The target, a YgjP-like metallopeptidase domain-containing protein, offers a chemically mixed site. Leucines, valines and aromatic rings lie among glutamines and charged side chains, mostly on helices, so a binder has to cover greasy surface while accommodating the polar groups around it. The starting point was a 76-residue minibinder that met this site with two helices. All structures and binding outcomes here were computed, not measured.

Target sequence: MDTLRYLTGYPPAVLEQVRALIAQDKLGAVLAQRYPERHTVRTDRQLYDYVKEMKERYMRSSPTLHKAIYDNHLQVVKHALGTHTAISRVHGSRLKASREIRIAAIFRDAPAPFLQMIVAHELAHLKEPEHDKAFYQLCHHMAPDYHQLEFDLRLYLTQLALSPRD

Starting binder: QKKKKESYEEVLKKYKRYDRKLEIALKKFKKADDKGDEDEESELEMVDKLLTLMFKSIKLQQELQKLQLEAFIEEQ

Computed backbone of the complex, before any changes:
């Protein structure tokens, strides 16, 4: 099993350093120190309200959002950090006036900045289907430090995958 | 707003510099951990700096890839 699957494509030196941090059992503690903030977005209704408020603040002219839910079957995969690929599979090729956003259930218990980051990611796809310059500019606008959060989220997922005590 | 962006060679020089910084920081962390003479807060500060250096290295790698792609497109 590839313990660094969430970090694929990063510089080899970065992967070596992450292996060293894992061997010393320091990754969890440093992430907890960086991201102490918790959130209270627990239910699908609370998630919908959270997503709608962010959408109204940053994307007033975007397509109508009908639904936002935590999805227990949704997996965070290495090539589509967030739910982009999963949303396509759920809706197929149906691009209608109404949209739904599905957030992997792992984010219910994640630090608050990671929830903000993944919601920004999904909202940006309402306007920008591809991960291009415009997409990331919108993500950064909604979630400051978006790229830093993406790296730290990949580390967080790596740490969670190592913990068998669940 | 500057018209000219950093060249590939300028970014590559930065990338190599940060790669060396990362190597040095890891060696310091491993040395401190082996001796056990640092407290937990100090070790976490070292690890935090290591993560910051990793992130900067990643951004420079992405910039190099972008510059390589732009050069390829310009040749077409």
């Amino acid at each position: 099993m590839d313990t660094l699957r969430y970090l694929t494509g990063y510089p080899p030196a970065v992967l070596e350093q992450v292996r060293a941090l894992i061997a010393q059992d320091k990754l969890g503690a440093v992430l907890a120190q960086r991201y102490p903030e918790r959130h209270t977005v627990r239910t699908d209704r609370q998630l919908y309200d959270y997503v709608k408020e962010m959408k109204e603040r940053y994307m007033r002219s975007s397509p109508t959002l009908h639904k936002a839910i935590y999805d227990n079957h949704l997996q965070v995969v290495k090539h589509a950090l967030g739910t982009h690929t999963a949303i396509s599979r759920v809706h197929g090729s149906r691009l209608k006036a109404s949209r739904e956003i599905r957030i992997a259930a792992i984010f219910r218990d994640a630090p608050a900045p990671f929830l903000q980051m993944i919601v920004a990611h999904e909202l940006a796809h309402l306007k920008e289907p591809e991960h291009d310059k415009a997409f990331y500019q919108l993500c950064h606008h909604m979630a400051p430090d978006y790229h830093q959060l993406e790296f730290d989220l990949r580390l967080y997922l790596t740490q969670l995958a190592l913990s068998p005590r669940d | 707003q500057k018209k000219k962006k950093e060249s590939y060679e300028e970014v590559l020089k930065k990338y190599k510099r940060y790669d060396r910084k990362l190597e040095i920081a890891l060696k310091k962390f491993k040395k401190a951990d082996d001796k056990g003479d640092e407290d937990e807060e100090s070790e976490l500060e070292m690890v935090d700096k290591l993560l910051t250096l990793m992130f900067k290295s990643i951004k420079l790698q992405q910039e190099l890839q972008k510059l390589q792609l732009e050069a390829f497109i310009e040749e077409q």

## Step 1: F29L, L44V, L51E and F55L

These substitutions were predicted to hurt binding severely. The variant could not be placed reliably, leaving no new contacts to inspect. The original side chains had all packed against the target, with binder L51 on target V30, R34 and L155, and binder F55 on target H147, Q148 and F151. Shrinking three and charging the fourth probably removed too much hydrophobic surface.

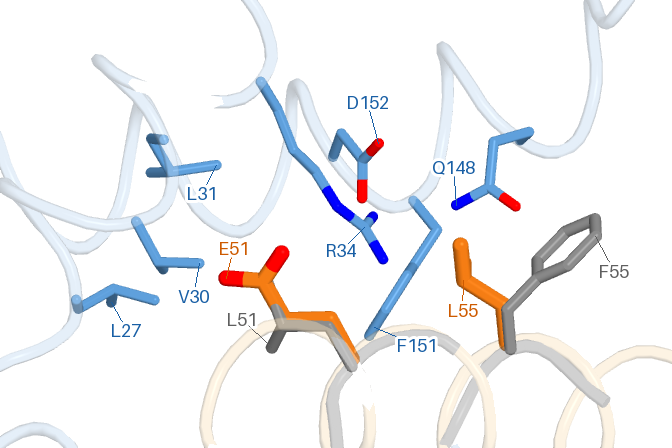
L51E and F55L laid onto the earlier pose near target V30, R34 and F151, with old side chains gray, new ones orange and target residues blue. Here and below, any dashes link polar atoms that lie close in one sampled model; the text follows the consensus of the predictions, so the two can differ.

## Step 2: L50I

Against the starting design, L50I ranked higher for predicted binding and became the working design. Leucine had grazed target Q17 and L21, and isoleucine grazed only L21. Nearby, binder L44, D48 and L51 gained packing on target K26, V30 and L27, respectively, so the branched side chain may have helped indirectly by reseating helix 2.

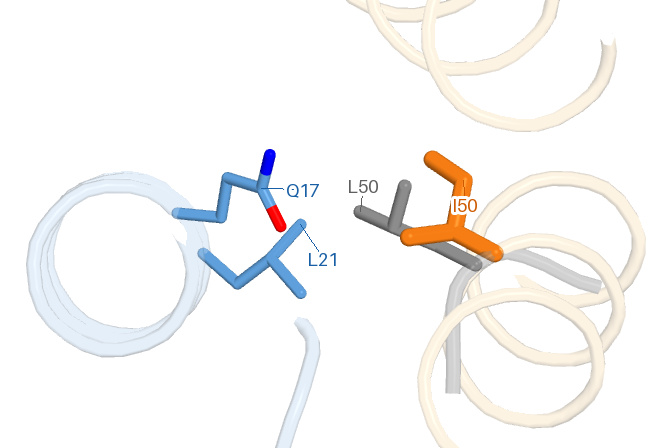
L50I beside target Q17 and L21.

## Step 3: D48Y and F55I

Carrying this pair, the binder was expected to attach far less firmly. No dependable pose emerged. Tyrosine could not reproduce binder D48's salt bridge to target R34, and isoleucine lacked the ring that had covered target F151, but their effects could not be separated.

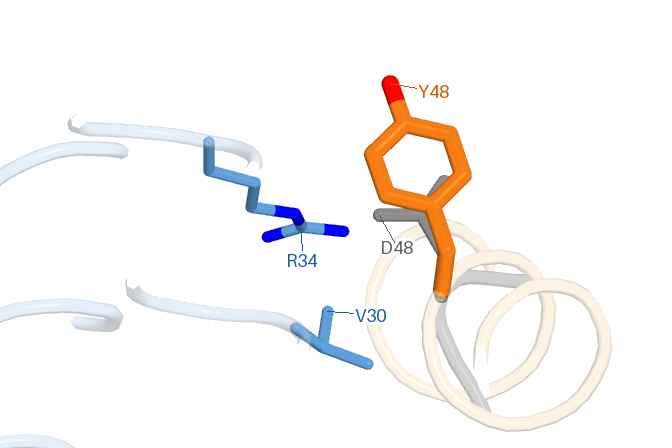
D48Y laid onto the earlier pose near target V30 and R34.

## Step 4: D48S

With D48S alone, predicted recognition of the target was much poorer. Serine still hydrogen-bonded to target R34, but the salt bridge and the packing on target V30 disappeared, as did the contacts binder L44 and L51 had gained in step 2. This version of the binder may have depended on its only salt bridge to R34.

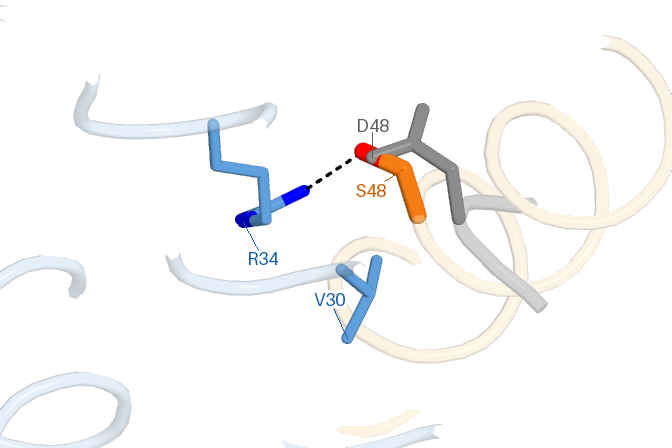
D48S beside target V30 and R34.

## Step 5: L22S and T52D

This pair improved on the working design in predicted binding and was carried forward. On helix 1, serine replaced a glancing leucine contact with a hydrogen bond to target Q17, which binder E23 now also bonded. On helix 2, aspartate turned a hydrogen bond with target R34 into a salt bridge. Both suited their polar partners, and either could have driven the gain.

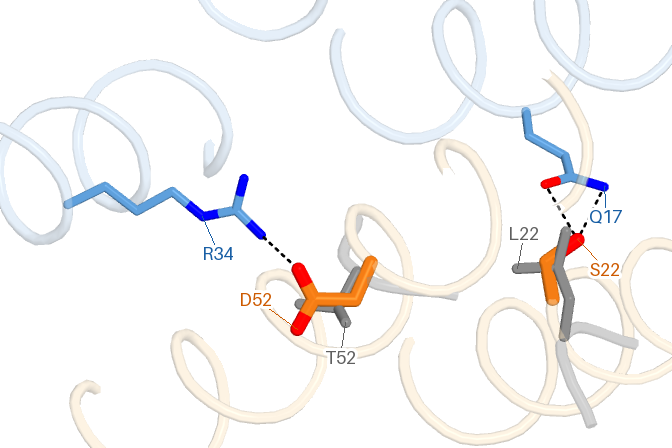
T52D and L22S with target R34 and Q17.

## Step 6: L26R and K35S

For modelled binding, these substitutions were detrimental. Binder L26 had packed on target Q17, A20 and L21. Arginine missed L21, and binder E23 lost its bond to Q17. Position 35 had no lasting target contact either way, making the lost leucine the likelier cause.

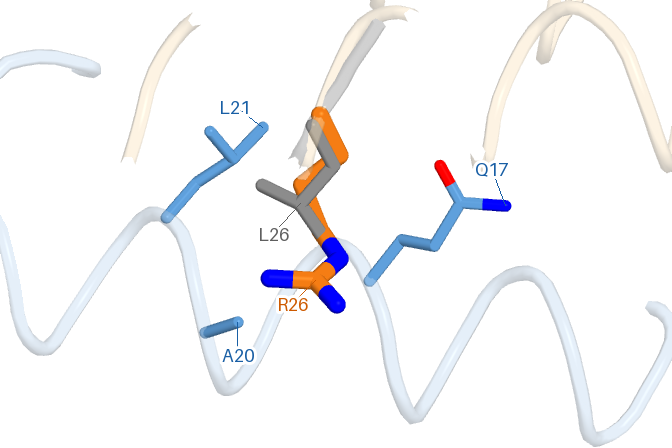
L26R near target Q17, A20 and L21.

## Step 7: D48A and I58V

This change was roughly neutral for predicted binding and was not kept. Valine preserved binder I58's packing on target Y10, V14 and F151. Alanine kept the backbone hydrogen bond to target R34 but gave up the salt bridge. Unlike in step 4, binder D52 was available to pair with that arginine, which may have made D48's charge dispensable.

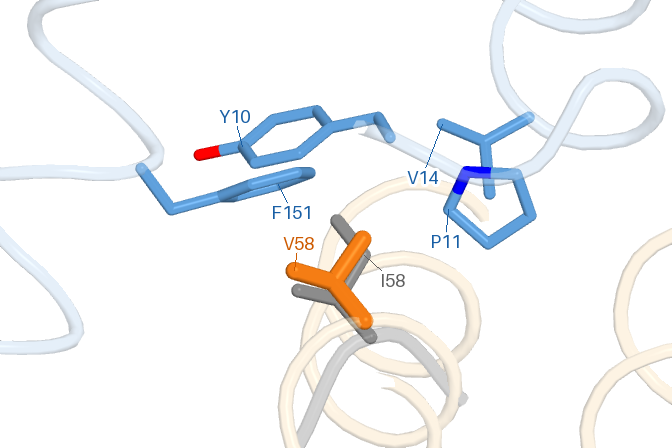
I58V among target Y10, P11, V14 and F151.

## Step 8: E23M and S57Q

Compared with the working design, this variant ranked about equally for predicted binding and was set aside. Methionine lost binder E23's hydrogen bond to target Q17, while the longer glutamine packed on target V14, which serine had only brushed. The effects may have cancelled, or both may have been small.

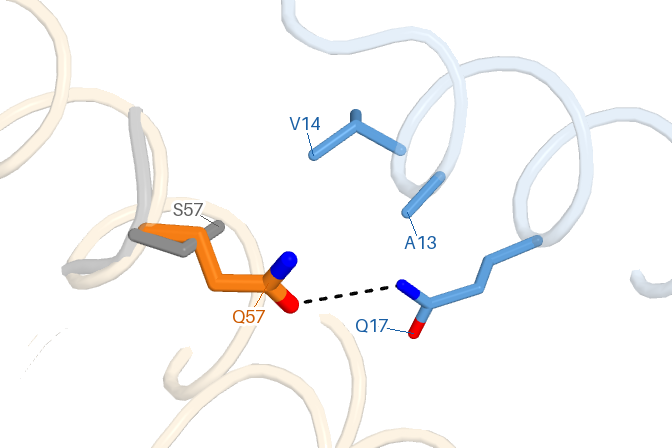
S57Q near target A13, V14 and Q17.

## Step 9: L26N and Q61R

With these substitutions, the binder was predicted to hold on less firmly. Asparagine traded leucine's packing on target Q17, A20 and L21 for a hydrogen bond to the Q17 backbone, and binder E23's bond was lost again. Arginine packed on target P11 as glutamine had. Together with step 6, this suggested that position 26 suited a hydrophobic side chain.

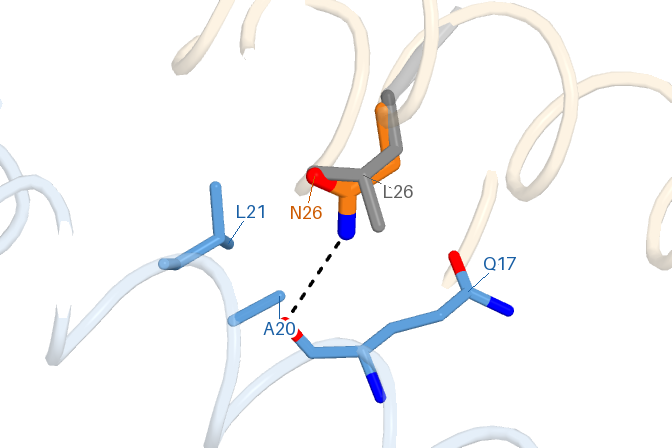
L26N near target Q17, A20 and L21.

## Step 10: L51I

In the L51I variant, predicted recognition was essentially intact. Isoleucine kept the packing on target R34 and L155 and exchanged target L27 for F151, apparently an even hydrophobic trade. The working design retained leucine.

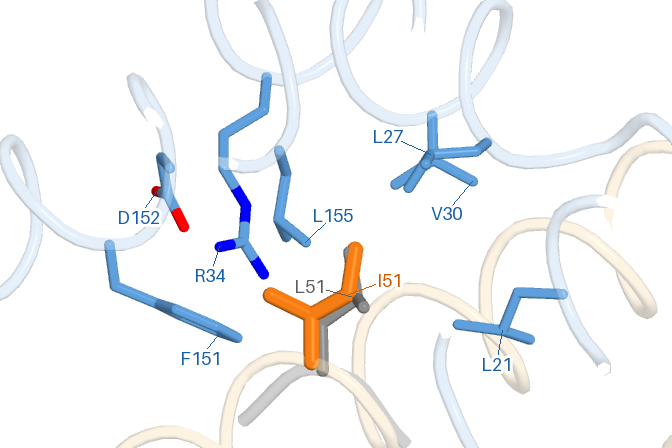
L51I among target L27, R34, F151 and L155.

## Step 11: F29W and I58K

This pair was a regression in predicted binding. Tryptophan added target A20 to phenylalanine's contacts with target L21, Q24 and K26, but binder L26 lost A20 and L21. Lysine formed a salt bridge with target E150 while giving up isoleucine's packing on target V14 and F151. Crowding on helix 1 or lost hydrophobic cover on helix 2 could have been responsible.

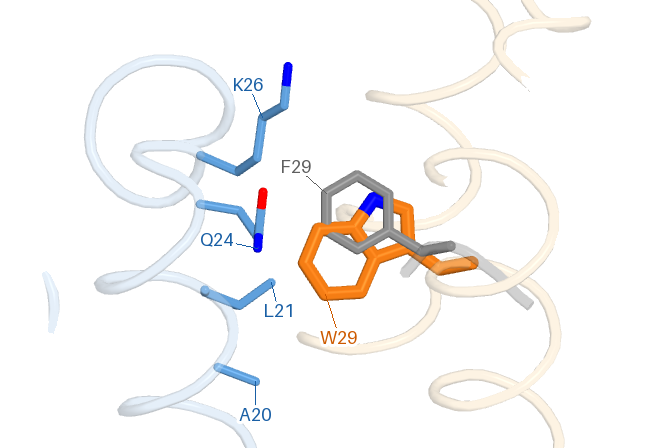
F29W near target A20, L21, Q24 and K26.

## Step 12: S22F, E23D, I50V and F55W

For predicted binding, this set was strongly detrimental. Binder positions 22 and 23 both lost their hydrogen bonds to target Q17, though phenylalanine packed against it. Valine still touched target L21, and tryptophan kept F55's partners while adding a hydrogen bond to target Q148. Binder D52, however, lost its salt bridge to target R34. Weaker polar anchoring at both sites was a plausible cause.

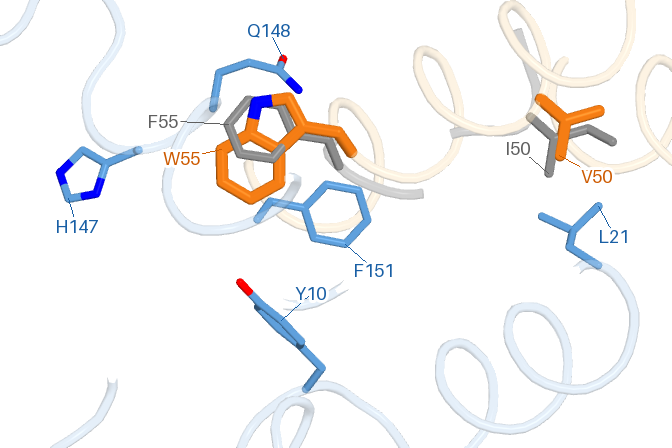
F55W and I50V near target L21, H147, Q148 and F151.

## Step 13: E43K

E43K made little difference to predicted binding and was not adopted. It replaced a salt bridge to target K26 with two positive charges close together. That pairing apparently contributed little, perhaps because water screened the charges.

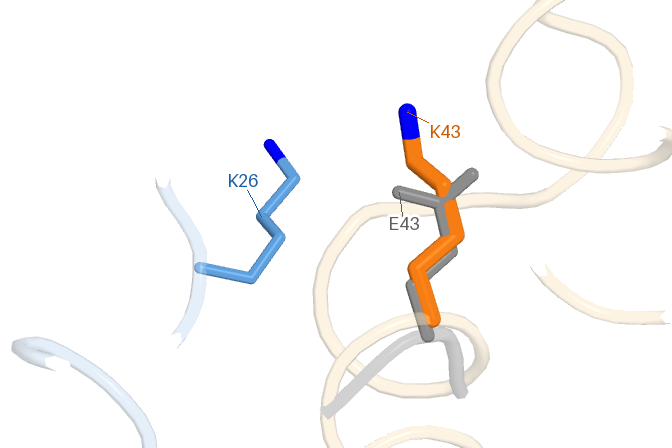
E43K beside target K26.

## Step 14: L26I, I50L, L51M and M54R

This variant ranked far below the working design for predicted binding. The pose changed, and none of the four positions kept a stable target contact. Binder M54 had packed on target Q17, V18 and F151, a largely hydrophobic setting likely to resist arginine's charge, although M54R was never tested alone.

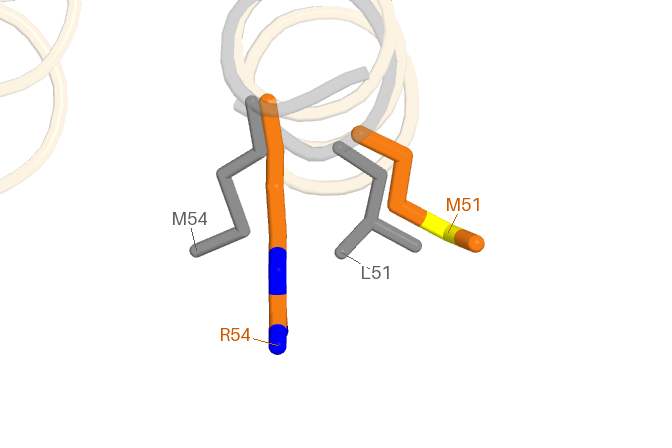
L51M and M54R, with the old binder laid onto the new pose and no target residue close enough to draw.

## Step 15: D48S, L51I, Q61F and Q62F

Carrying these four, the binder was expected to attach more firmly, and it became the working design. The phenylalanines packed on the target's loop, F61 on P11 and F62 on Y10, which glutamine had hardly reached. Aromatic rings suit both partners. Binder I51 packed on target V30, R34, F151 and L155, and binder D19 gained a hydrogen bond to target Q17.

Serine 48 hydrogen-bonded to target R34, as in step 4, but this time binder D52 supplied a salt bridge, which may explain why it was tolerated. No single substitution could be credited with the gain.

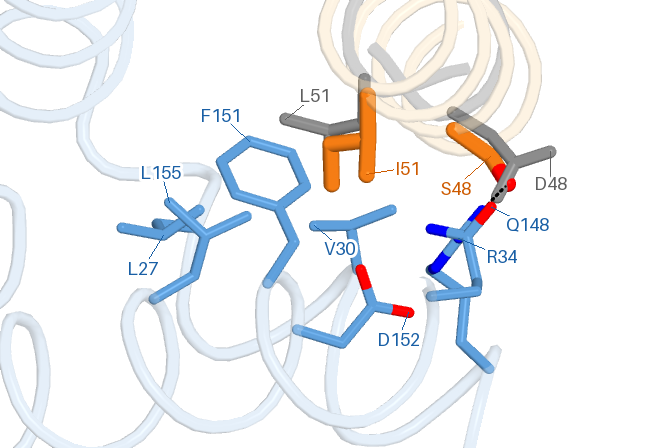
L51I and D48S near target V30, R34, F151 and L155.

## Step 16: S22Q, I50W, D52Q and F55M

In this variant, modelled recognition was much poorer, and it was discarded. Glutamine 22 kept the hydrogen bond to target Q17, tryptophan packed on target Q17 and L21, and methionine retained F55's partners. Glutamine 52, though, could only skim target R34 and Q148. With serine at 48, neither position offered R34 a negative charge, echoing step 4, although the lost ring at 55 or added bulk at 50 may also have mattered.

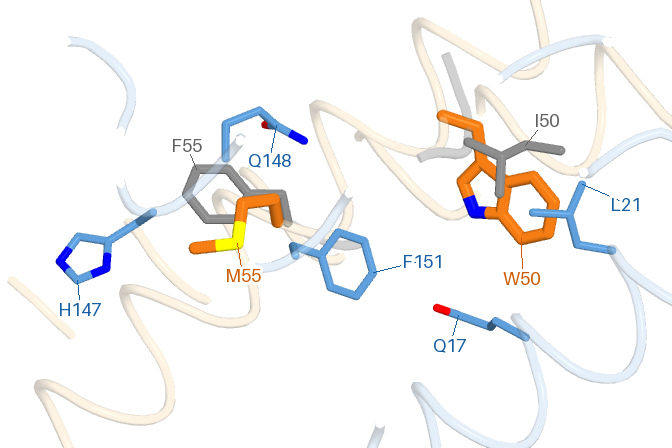
F55M and I50W near target Q17, L21, H147, Q148 and F151.

## What this target wants

The best design came from step 15 and carried L22S, D48S, L50I, L51I, T52D, Q61F and Q62F. Its interface was confidently modelled, and its predicted binding far exceeded that of the start.

Final binder: QKKKKESYEEVLKKYKRYDRKSEIALKKFKKADDKGDEDEESELEMVSKIIDLMFKSIKLFFELQKLQLEAFIEEQ

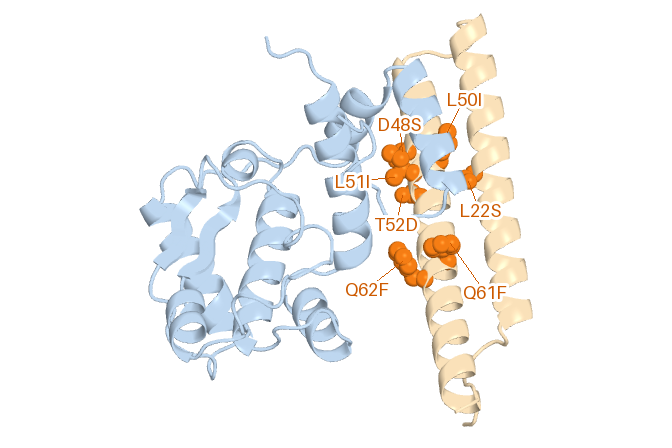
The final complex, with the target pale blue, the binder pale orange and side chains that differ from the start as orange spheres.

The predictions favor a hydrophobic core: leucine or isoleucine at binder position 51, methionine at 54, phenylalanine at 55 and isoleucine or valine at 58, together covering target V14, V18, F151 and L155. Binder L26, F29, V47 and I50 surround target L21, and phenylalanines at 61 and 62 extend the cover to the target's loop.

Among polar contacts, they favor hydrogen-bond partners for target Q17, such as binder S22, and an aspartate at 48 or 52 for target R34. The charge at binder position 43 mattered little.

They disfavor leaving R34 without an acidic partner, putting charges at binder positions 51, 54 or 58, and replacing L26 or F55. Apart from D48S, those warnings rest on combined substitutions, so they remain inferences about each individual position.